# Nanobody design against a Bacteroidales PepSY-like protein

The target is a putative beta-lactamase-inhibitor-like PepSY-like domain-containing protein from Bacteroidales.

Target sequence: MKNTRKMMAFLIGITLLTISPAYADHDRAVTTEQMPRQAQEFIARYFPGEKIAYAKKESDFFEVIYEVMFTNGSKVEFRRNGAWKEVDCRYSSLPAGIVSMPIETKVQELYPGAAVIKIERDKQEVEVKLNNGMELTFDRSHNLIGIDD

Starting nanobody, numbered sequentially along the chain: QVQLVESGGGSVQAGGSLRLSCAASGQTSSIIRMGWFRQAPGKEREGVAALSLEDGSTYYADSVKGRFTVSLDNAKNTVYLQMNSLKPEDTALYYCAALAPDEDDPDEGWYKIYWGQGTQVTVSA

In silico complex, binder last:
Amino acid sequence: MKNTRKMMAFLIGITLLTISPAYADHDRAVTTEQMPRQAQEFIARYFPGEKIAYAKKESDFFEVIYEVMFTNGSKVEFRRNGAWKEVDCRYSSLPAGIVSMPIETKVQELYPGAAVIKIERDKQEVEVKLNNGMELTFDRSHNLIGIDD
Amino acid sequence: QVQLVESGGGSVQAGGSLRLSCAASGQTSSIIRMGWFRQAPGKEREGVAALSLEDGSTYYADSVKGRFTVSLDNAKNTVYLQMNSLKPEDTALYYCAALAPDEDDPDEGWYKIYWGQGTQVTVSA
């Protein structure tokens, strides 16, 4: 414990979060203001008016991820600098502007009228999940390289 | 752009201690974490200990907590692993690693991991 008096103030300020042993696992609750600026801006742009159910920071050896869960069931994961890693809107669909135009175009070409409900990316690939149950995998040049159900 | 050189490996009897060192050179100003991974024969490489250069937070595998200590000499860009109460199951090739932002794709927050060549630690019963 670094500071007992400041911990008491933080405990009062965090009473809306779960009291969790996550501190021993390097997961911890965070407020929106403790997230990277880029993540805050992403939330304000694409999820305006959505209420946050929880936000947390997950850390291990070389990985840092910020996770935000909204009360409507949508979830966003961000990398250390605040760039998104995963957007999951399984009970709705992704806000416009998150899926790149080439990928959106290909989705509509193959499955007219389908909506993307989840997207995730790493250095190699982008994967989207559609509300019709299909999963499409693209390389980072936006070429379709896989389809799965 | 970053080179890592480990030293300090060797053979010890169970219960003994070793101190590993890892000196970073090259474009070190972008490094945000340094740490140690290990790989025993026939096993996958696993994280052992790491230290954040951003806030000093440390991370340890459960199997080494209380026995190993990671530390940093920031002026020399050198990370250390003090290994105490060594056990035969600690026998492995130990790799230093450094994490830095990937400058080739700054918009998406990717990272690059630089690896050392490894230093052998052998703990006999």

All structures and outcomes here are computed predictions, with no laboratory measurement behind them.

## Step 1: I113F

With I113F, the binder is predicted to bind less tightly than the reference (the best design so far, here the starting one). Ile113 in CDR3 lies against target Phe62, as do binder Arg33, Phe37, Ala50, Ala97 and Leu99. The variant has no reliable placement on the target, perhaps because a rigid ring does not fit this crowded cluster.

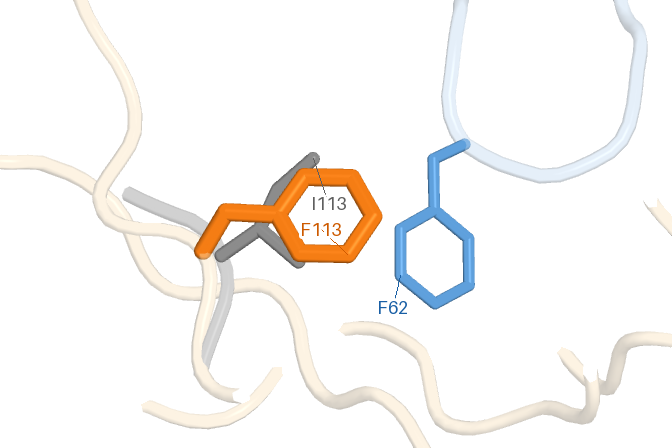
I113F beside target Phe62, overlaid on the earlier pose, with the old side chain gray, the new one orange and target residues blue. Here and below, any dashes link polar atoms that lie close in one sampled model; a bond that most other predictions lack is treated as absent in the text.

## Step 2: Y59W/D107S

After Y59W/D107S, the binder is expected to hold the target more loosely than the reference does. Tyr59 in CDR2 rests on target His26, Ser59, Asp60 and Phe61, while Asp107 in CDR3 only grazes Gln38 and Ala83. No dependable complex emerges. The bulkier tryptophan may be hard to accommodate, but its effect cannot be separated from the serine's.

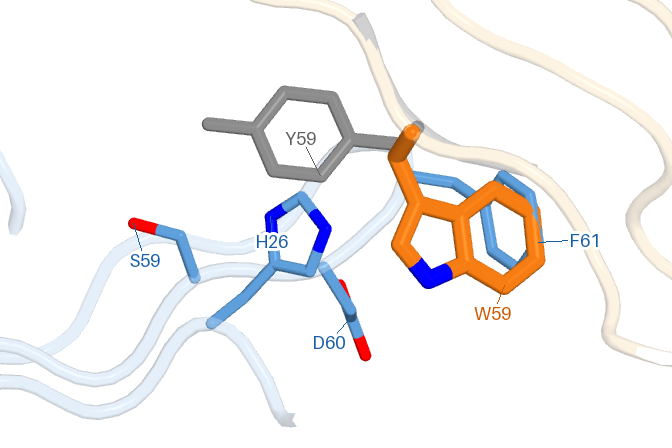
Y59W overlaid on the earlier pose, with target His26, Ser59, Asp60 and Phe61.

## Step 3: Y59D

Once Y59D is made, the predicted interaction stays about level with the reference. Asp59 touches only target Phe61, and the salt bridge from binder Glu54 to target Arg80 disappears. The tyrosine's broader contacts therefore seem dispensable. With no gain, the starting design remains the reference.

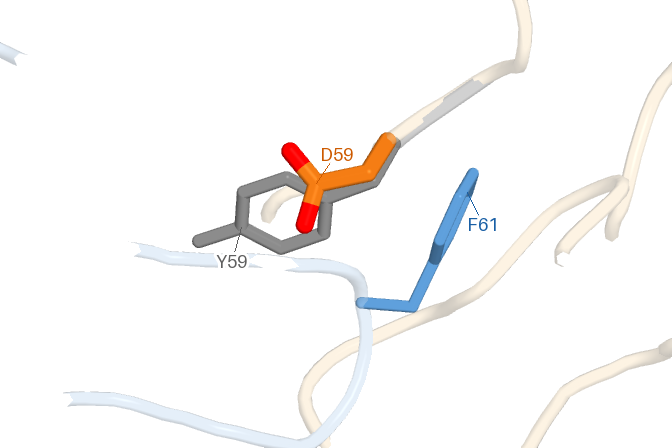
Y59D near target Phe61, with the old binder overlaid on the new pose.

## Step 4: L99K

With L99K, the modelled binding is weaker. Leu99 in CDR3 belongs to the cluster around target Phe62, and the lysine variant finds no convincing pose. A likely reason is the cost of burying a charge where a hydrocarbon side chain met an aromatic ring.

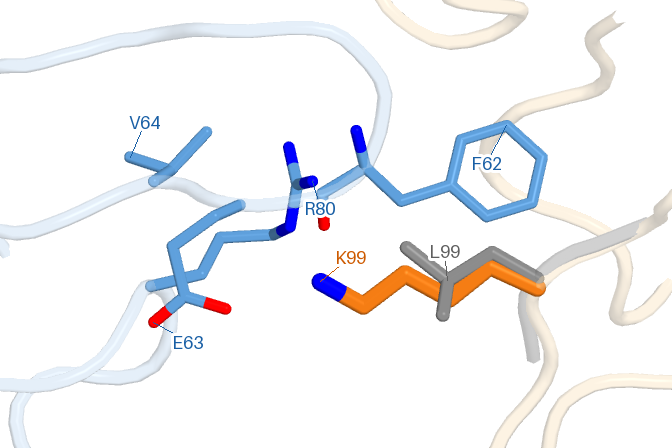
L99K overlaid on the earlier pose, with target Phe62, Glu63, Val64 and Arg80.

## Step 5: W110E

After W110E, the predicted hold on the target is looser than the reference's. Trp110 in CDR3 lies against target Arg79, Arg121, Asp122 and Lys123. Glutamate might seem suited to so basic a patch, yet the variant's position becomes uncertain. Charge apparently cannot replace the broad surface a ring offers these long side chains.

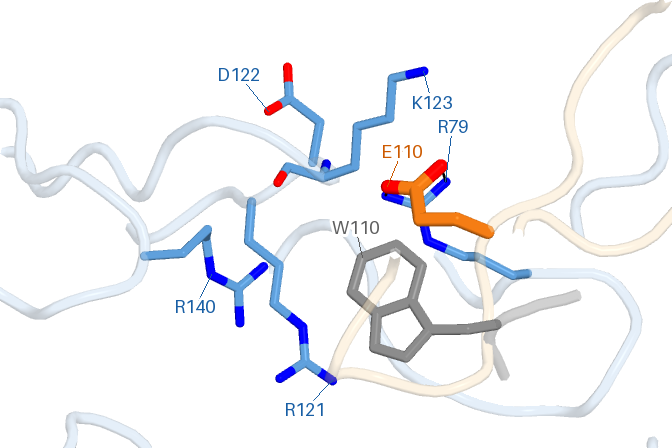
W110E with target Arg79, Arg121, Asp122, Lys123 and Arg140.

## Step 6: D107M

Once D107M is made, the computed interaction is essentially preserved. Asp107 only brushes target Gln38 and Ala83, and methionine makes no consistent contact, so there seems to be little to lose or gain here. The substitution is not kept.

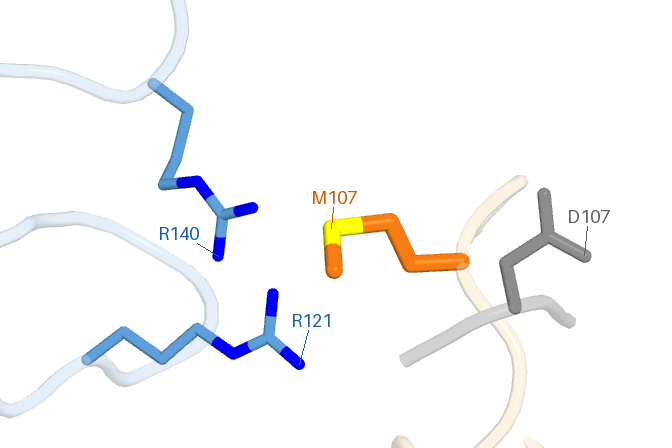
D107M with target Arg121 and Arg140.

## Step 7: D102N

With D102N, the binder is predicted to bind less tightly. Asp102 in CDR3 sits against target Lys123 and forms a salt bridge with it. Asparagine has nearly the same shape but no charge, and the variant cannot be placed with confidence, which suggests that the charge matters.

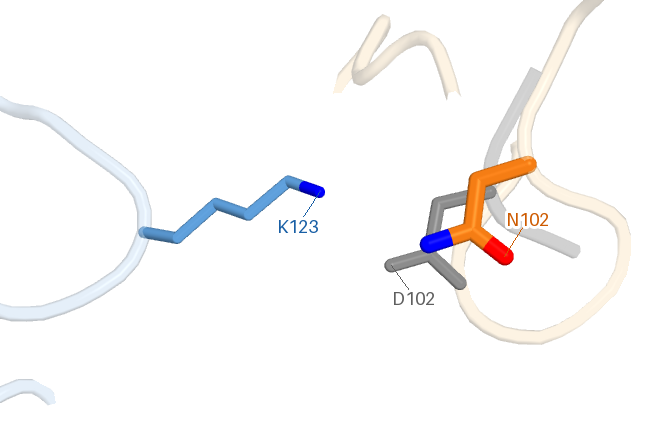
D102N beside target Lys123.

## Step 8: Y111E

After Y111E, the binder is expected to hold the target more tightly than the reference does. Tyr111 in CDR3 leans on target Arg80, whereas Glu111 forms a salt bridge with it, plausibly a better match for the arginine's charge. Binder Gly109 also gains a backbone hydrogen bond to target Arg79, while Glu108 loses its salt bridge to Arg121. This variant becomes the reference.

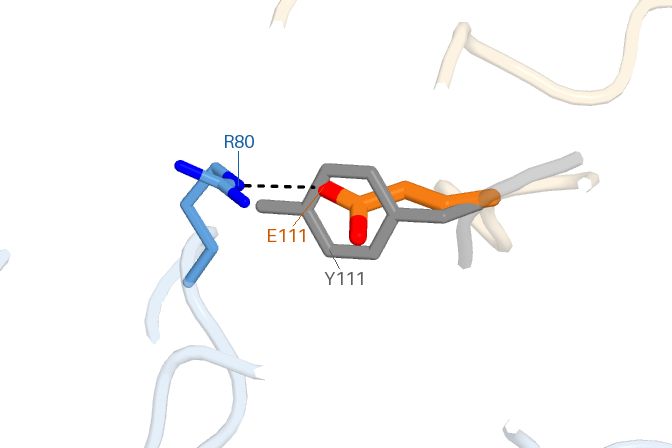
Y111E beside target Arg80, with the old binder overlaid on the new pose.

## Step 9: W110Y

Once W110Y is made, the predicted interaction is strengthened. Tyrosine keeps tryptophan's packing on target Arg79, Asp122 and Lys123, and adds hydrogen bonds to Arg140 and the Asp122 backbone. Binder Glu108 regains its packing and salt bridge with target Arg121, though the Gly109 bond is lost. A ring with a hydroxyl seems to suit this polar site. W110Y joins Y111E in the reference.

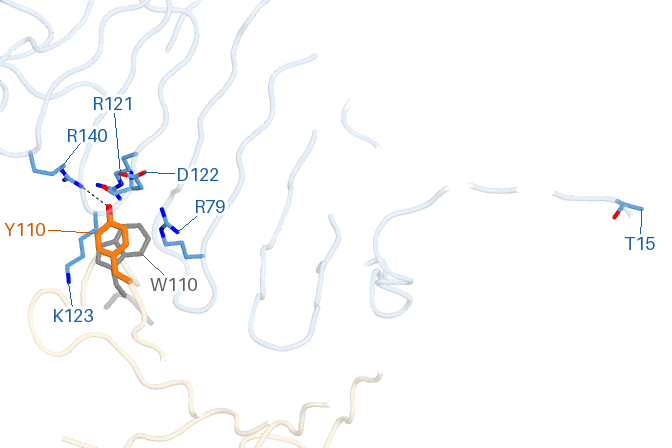
W110Y with target Thr15, Arg79, Arg121, Asp122, Lys123 and Arg140.

## Step 10: A50V/Y110N

With A50V/Y110N, the modelled binding is weaker than the reference's. Val50 in CDR2 touches target Phe61 and Phe62 just as alanine does. Asn110 hydrogen-bonds to target Arg79 and still meets Lys123, but loses tyrosine's bonds to Asp122 and Arg140. Losing the ring is a plausible cause, in line with W110E, although valine may contribute.

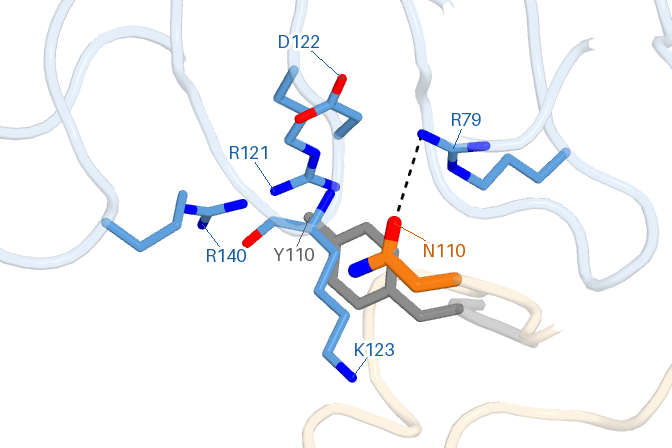
Y110N with target Arg79, Arg121, Asp122, Lys123 and Arg140.

## Step 11: D102E

After D102E, the predicted hold is about as tight as the reference's. Glutamate keeps the salt bridge to target Lys123 and adds some packing against it. Together with D102N, this suggests that charge counts for more than length here. The reference retains Asp102.

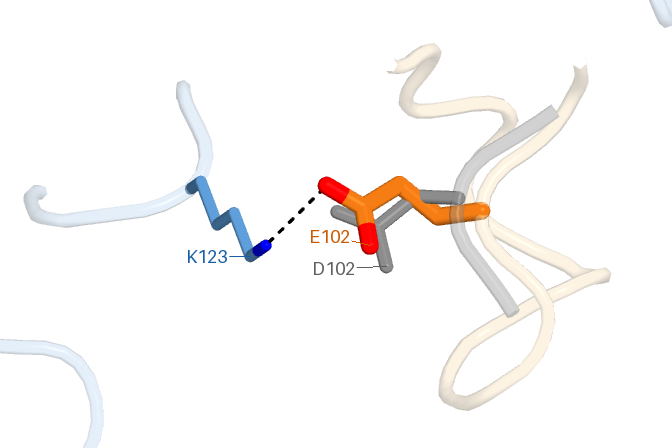
D102E beside target Lys123.

## Step 12: R33L/Y59L

Once R33L/Y59L is made, the computed interaction is strengthened. Arg33 in CDR1 hydrogen-bonds to target Ser59 and the backbone of Asp60 and Phe61, but also sits close to the like-charged Arg80. Leu33 keeps only the packing on Phe62. Leu59 keeps target Phe61, giving up tyrosine's other contacts, including a hydrogen bond to Ser59.

Relief of charge repulsion and a more nonpolar setting for the two phenylalanines may outweigh the lost bonds. Neither substitution is tested alone, so the credit belongs to the pair, and both are carried forward.

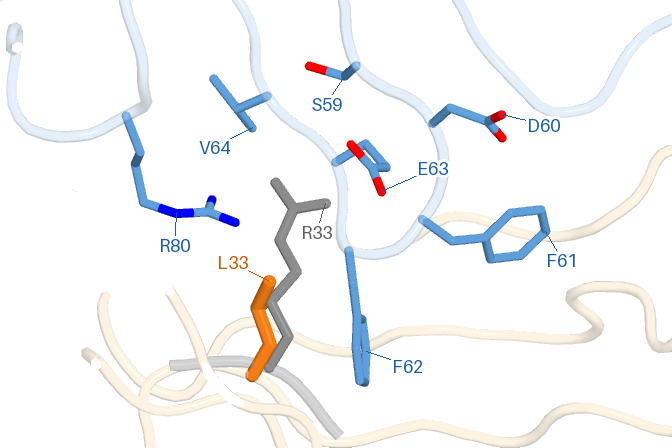
R33L with target Ser59, Asp60, Phe61, Phe62, Glu63, Val64 and Arg80.

## Step 13: Y110D

With Y110D, the binder is predicted to bind far less tightly. Asp110 forms salt bridges with target Arg79 and Lys123 but loses tyrosine's hydrogen bonds and much of its packing. The binder shifts: Glu111 now packs on target Arg80, Pro106 loses its backbone hydrogen bond to Asn81, and Glu108 no longer packs on Arg121. Again, an acid seems unable to stand in for the ring.

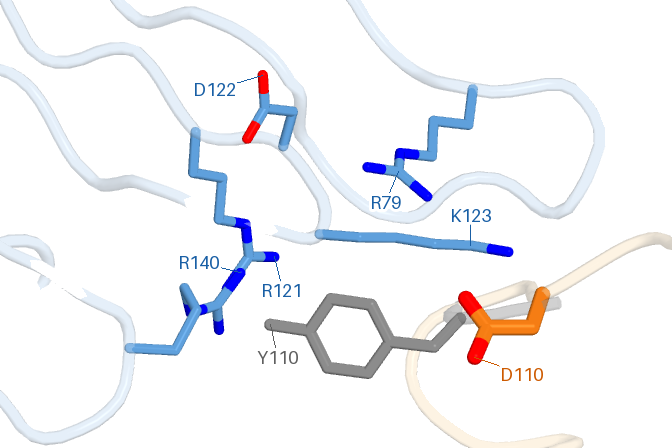
Y110D with target Arg79, Arg121, Asp122, Lys123 and Arg140.

## Step 14: D107H

After D107H, the binder is expected to hold on about as tightly as the reference does. Histidine, like aspartate, only skims target Gln38, Asn81 and Ala83. This agrees with D107M and hints that tryptophan was the more disruptive change in step 2. The reference is unchanged.

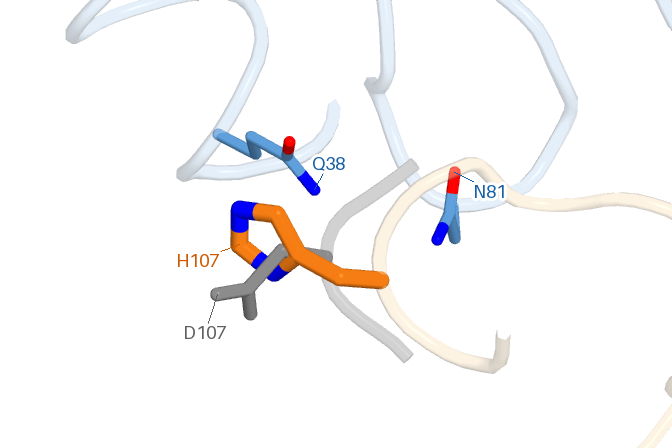
D107H with target Gln38 and Asn81.

## Step 15: P106S/E108G

Once P106S/E108G is made, the predicted interaction is severely undermined. In CDR3, Ser106 lacks proline's backbone hydrogen bond to target Asn81 and makes no lasting contact. Gly108 loses glutamate's packing on Arg121 and its salt bridges to Arg121 and Arg140. New backbone bonds, from Gly108 to target Arg79 and Gly109 to Asn81, evidently do not compensate. Lost charge pairing and a more flexible loop could both contribute.

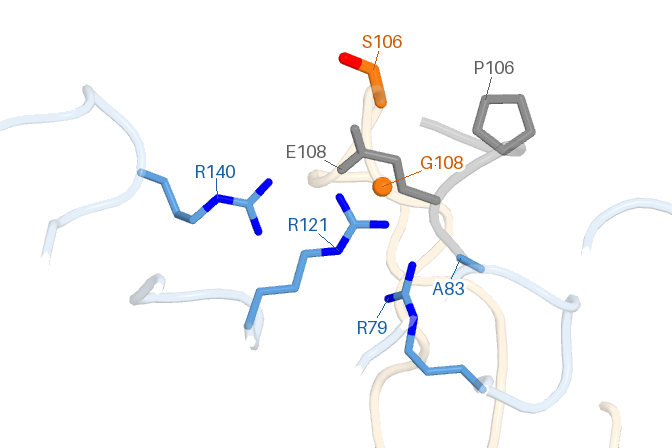
P106S/E108G with target Arg79, Ala83, Arg121 and Arg140.

## The final design

The best design is that of step 12, carrying R33L/Y59L/W110Y/Y111E. It is predicted to bind far better than the starting nanobody, and its interface is modelled with confidence.

Final sequence: QVQLVESGGGSVQAGGSLRLSCAASGQTSSIILMGWFRQAPGKEREGVAALSLEDGSTLYADSVKGRFTVSLDNAKNTVYLQMNSLKPEDTALYYCAALAPDEDDPDEGYEKIYWGQGTQVTVSA

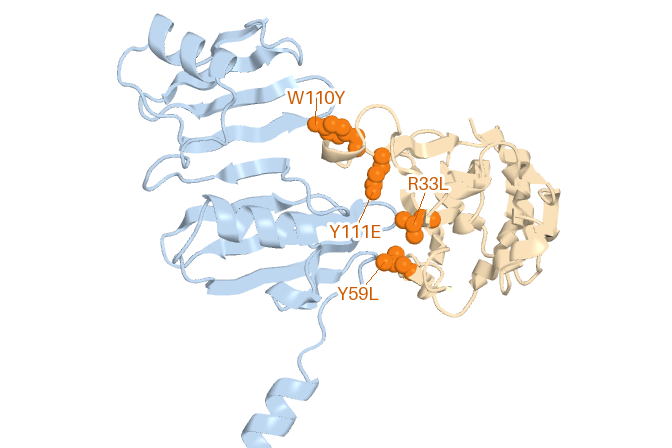
The final complex, with the target pale blue, the binder pale orange and side chains that differ from the start as orange spheres.

## What this target wants from a binder

The predictions favor a nonpolar surface around target Phe61 and Phe62, supplied by binder Leu33, Phe37, Ala50, Leu59, Ala97, Leu99 and Ile113. Leucines at 33 and 59 are favored as a pair, although 59 also tolerates aspartate.

They also favor acidic CDR3 residues facing the target's basic side chains: aspartate or glutamate at 102 for Lys123, and glutamate at 111 for Arg80. Binder Glu108 pairs with Arg121 and Arg140, and Asp104 with Lys123, though neither is tested alone. Position 110 appears to need an aromatic ring, with tyrosine the best of those tried. Position 107 seems permissive.

The predictions argue against lysine at 99, phenylalanine at 113, a neutral amide at 102, and replacing Pro106 and Glu108 together with serine and glycine. They also disfavor an acid at 110, even when it forms salt bridges.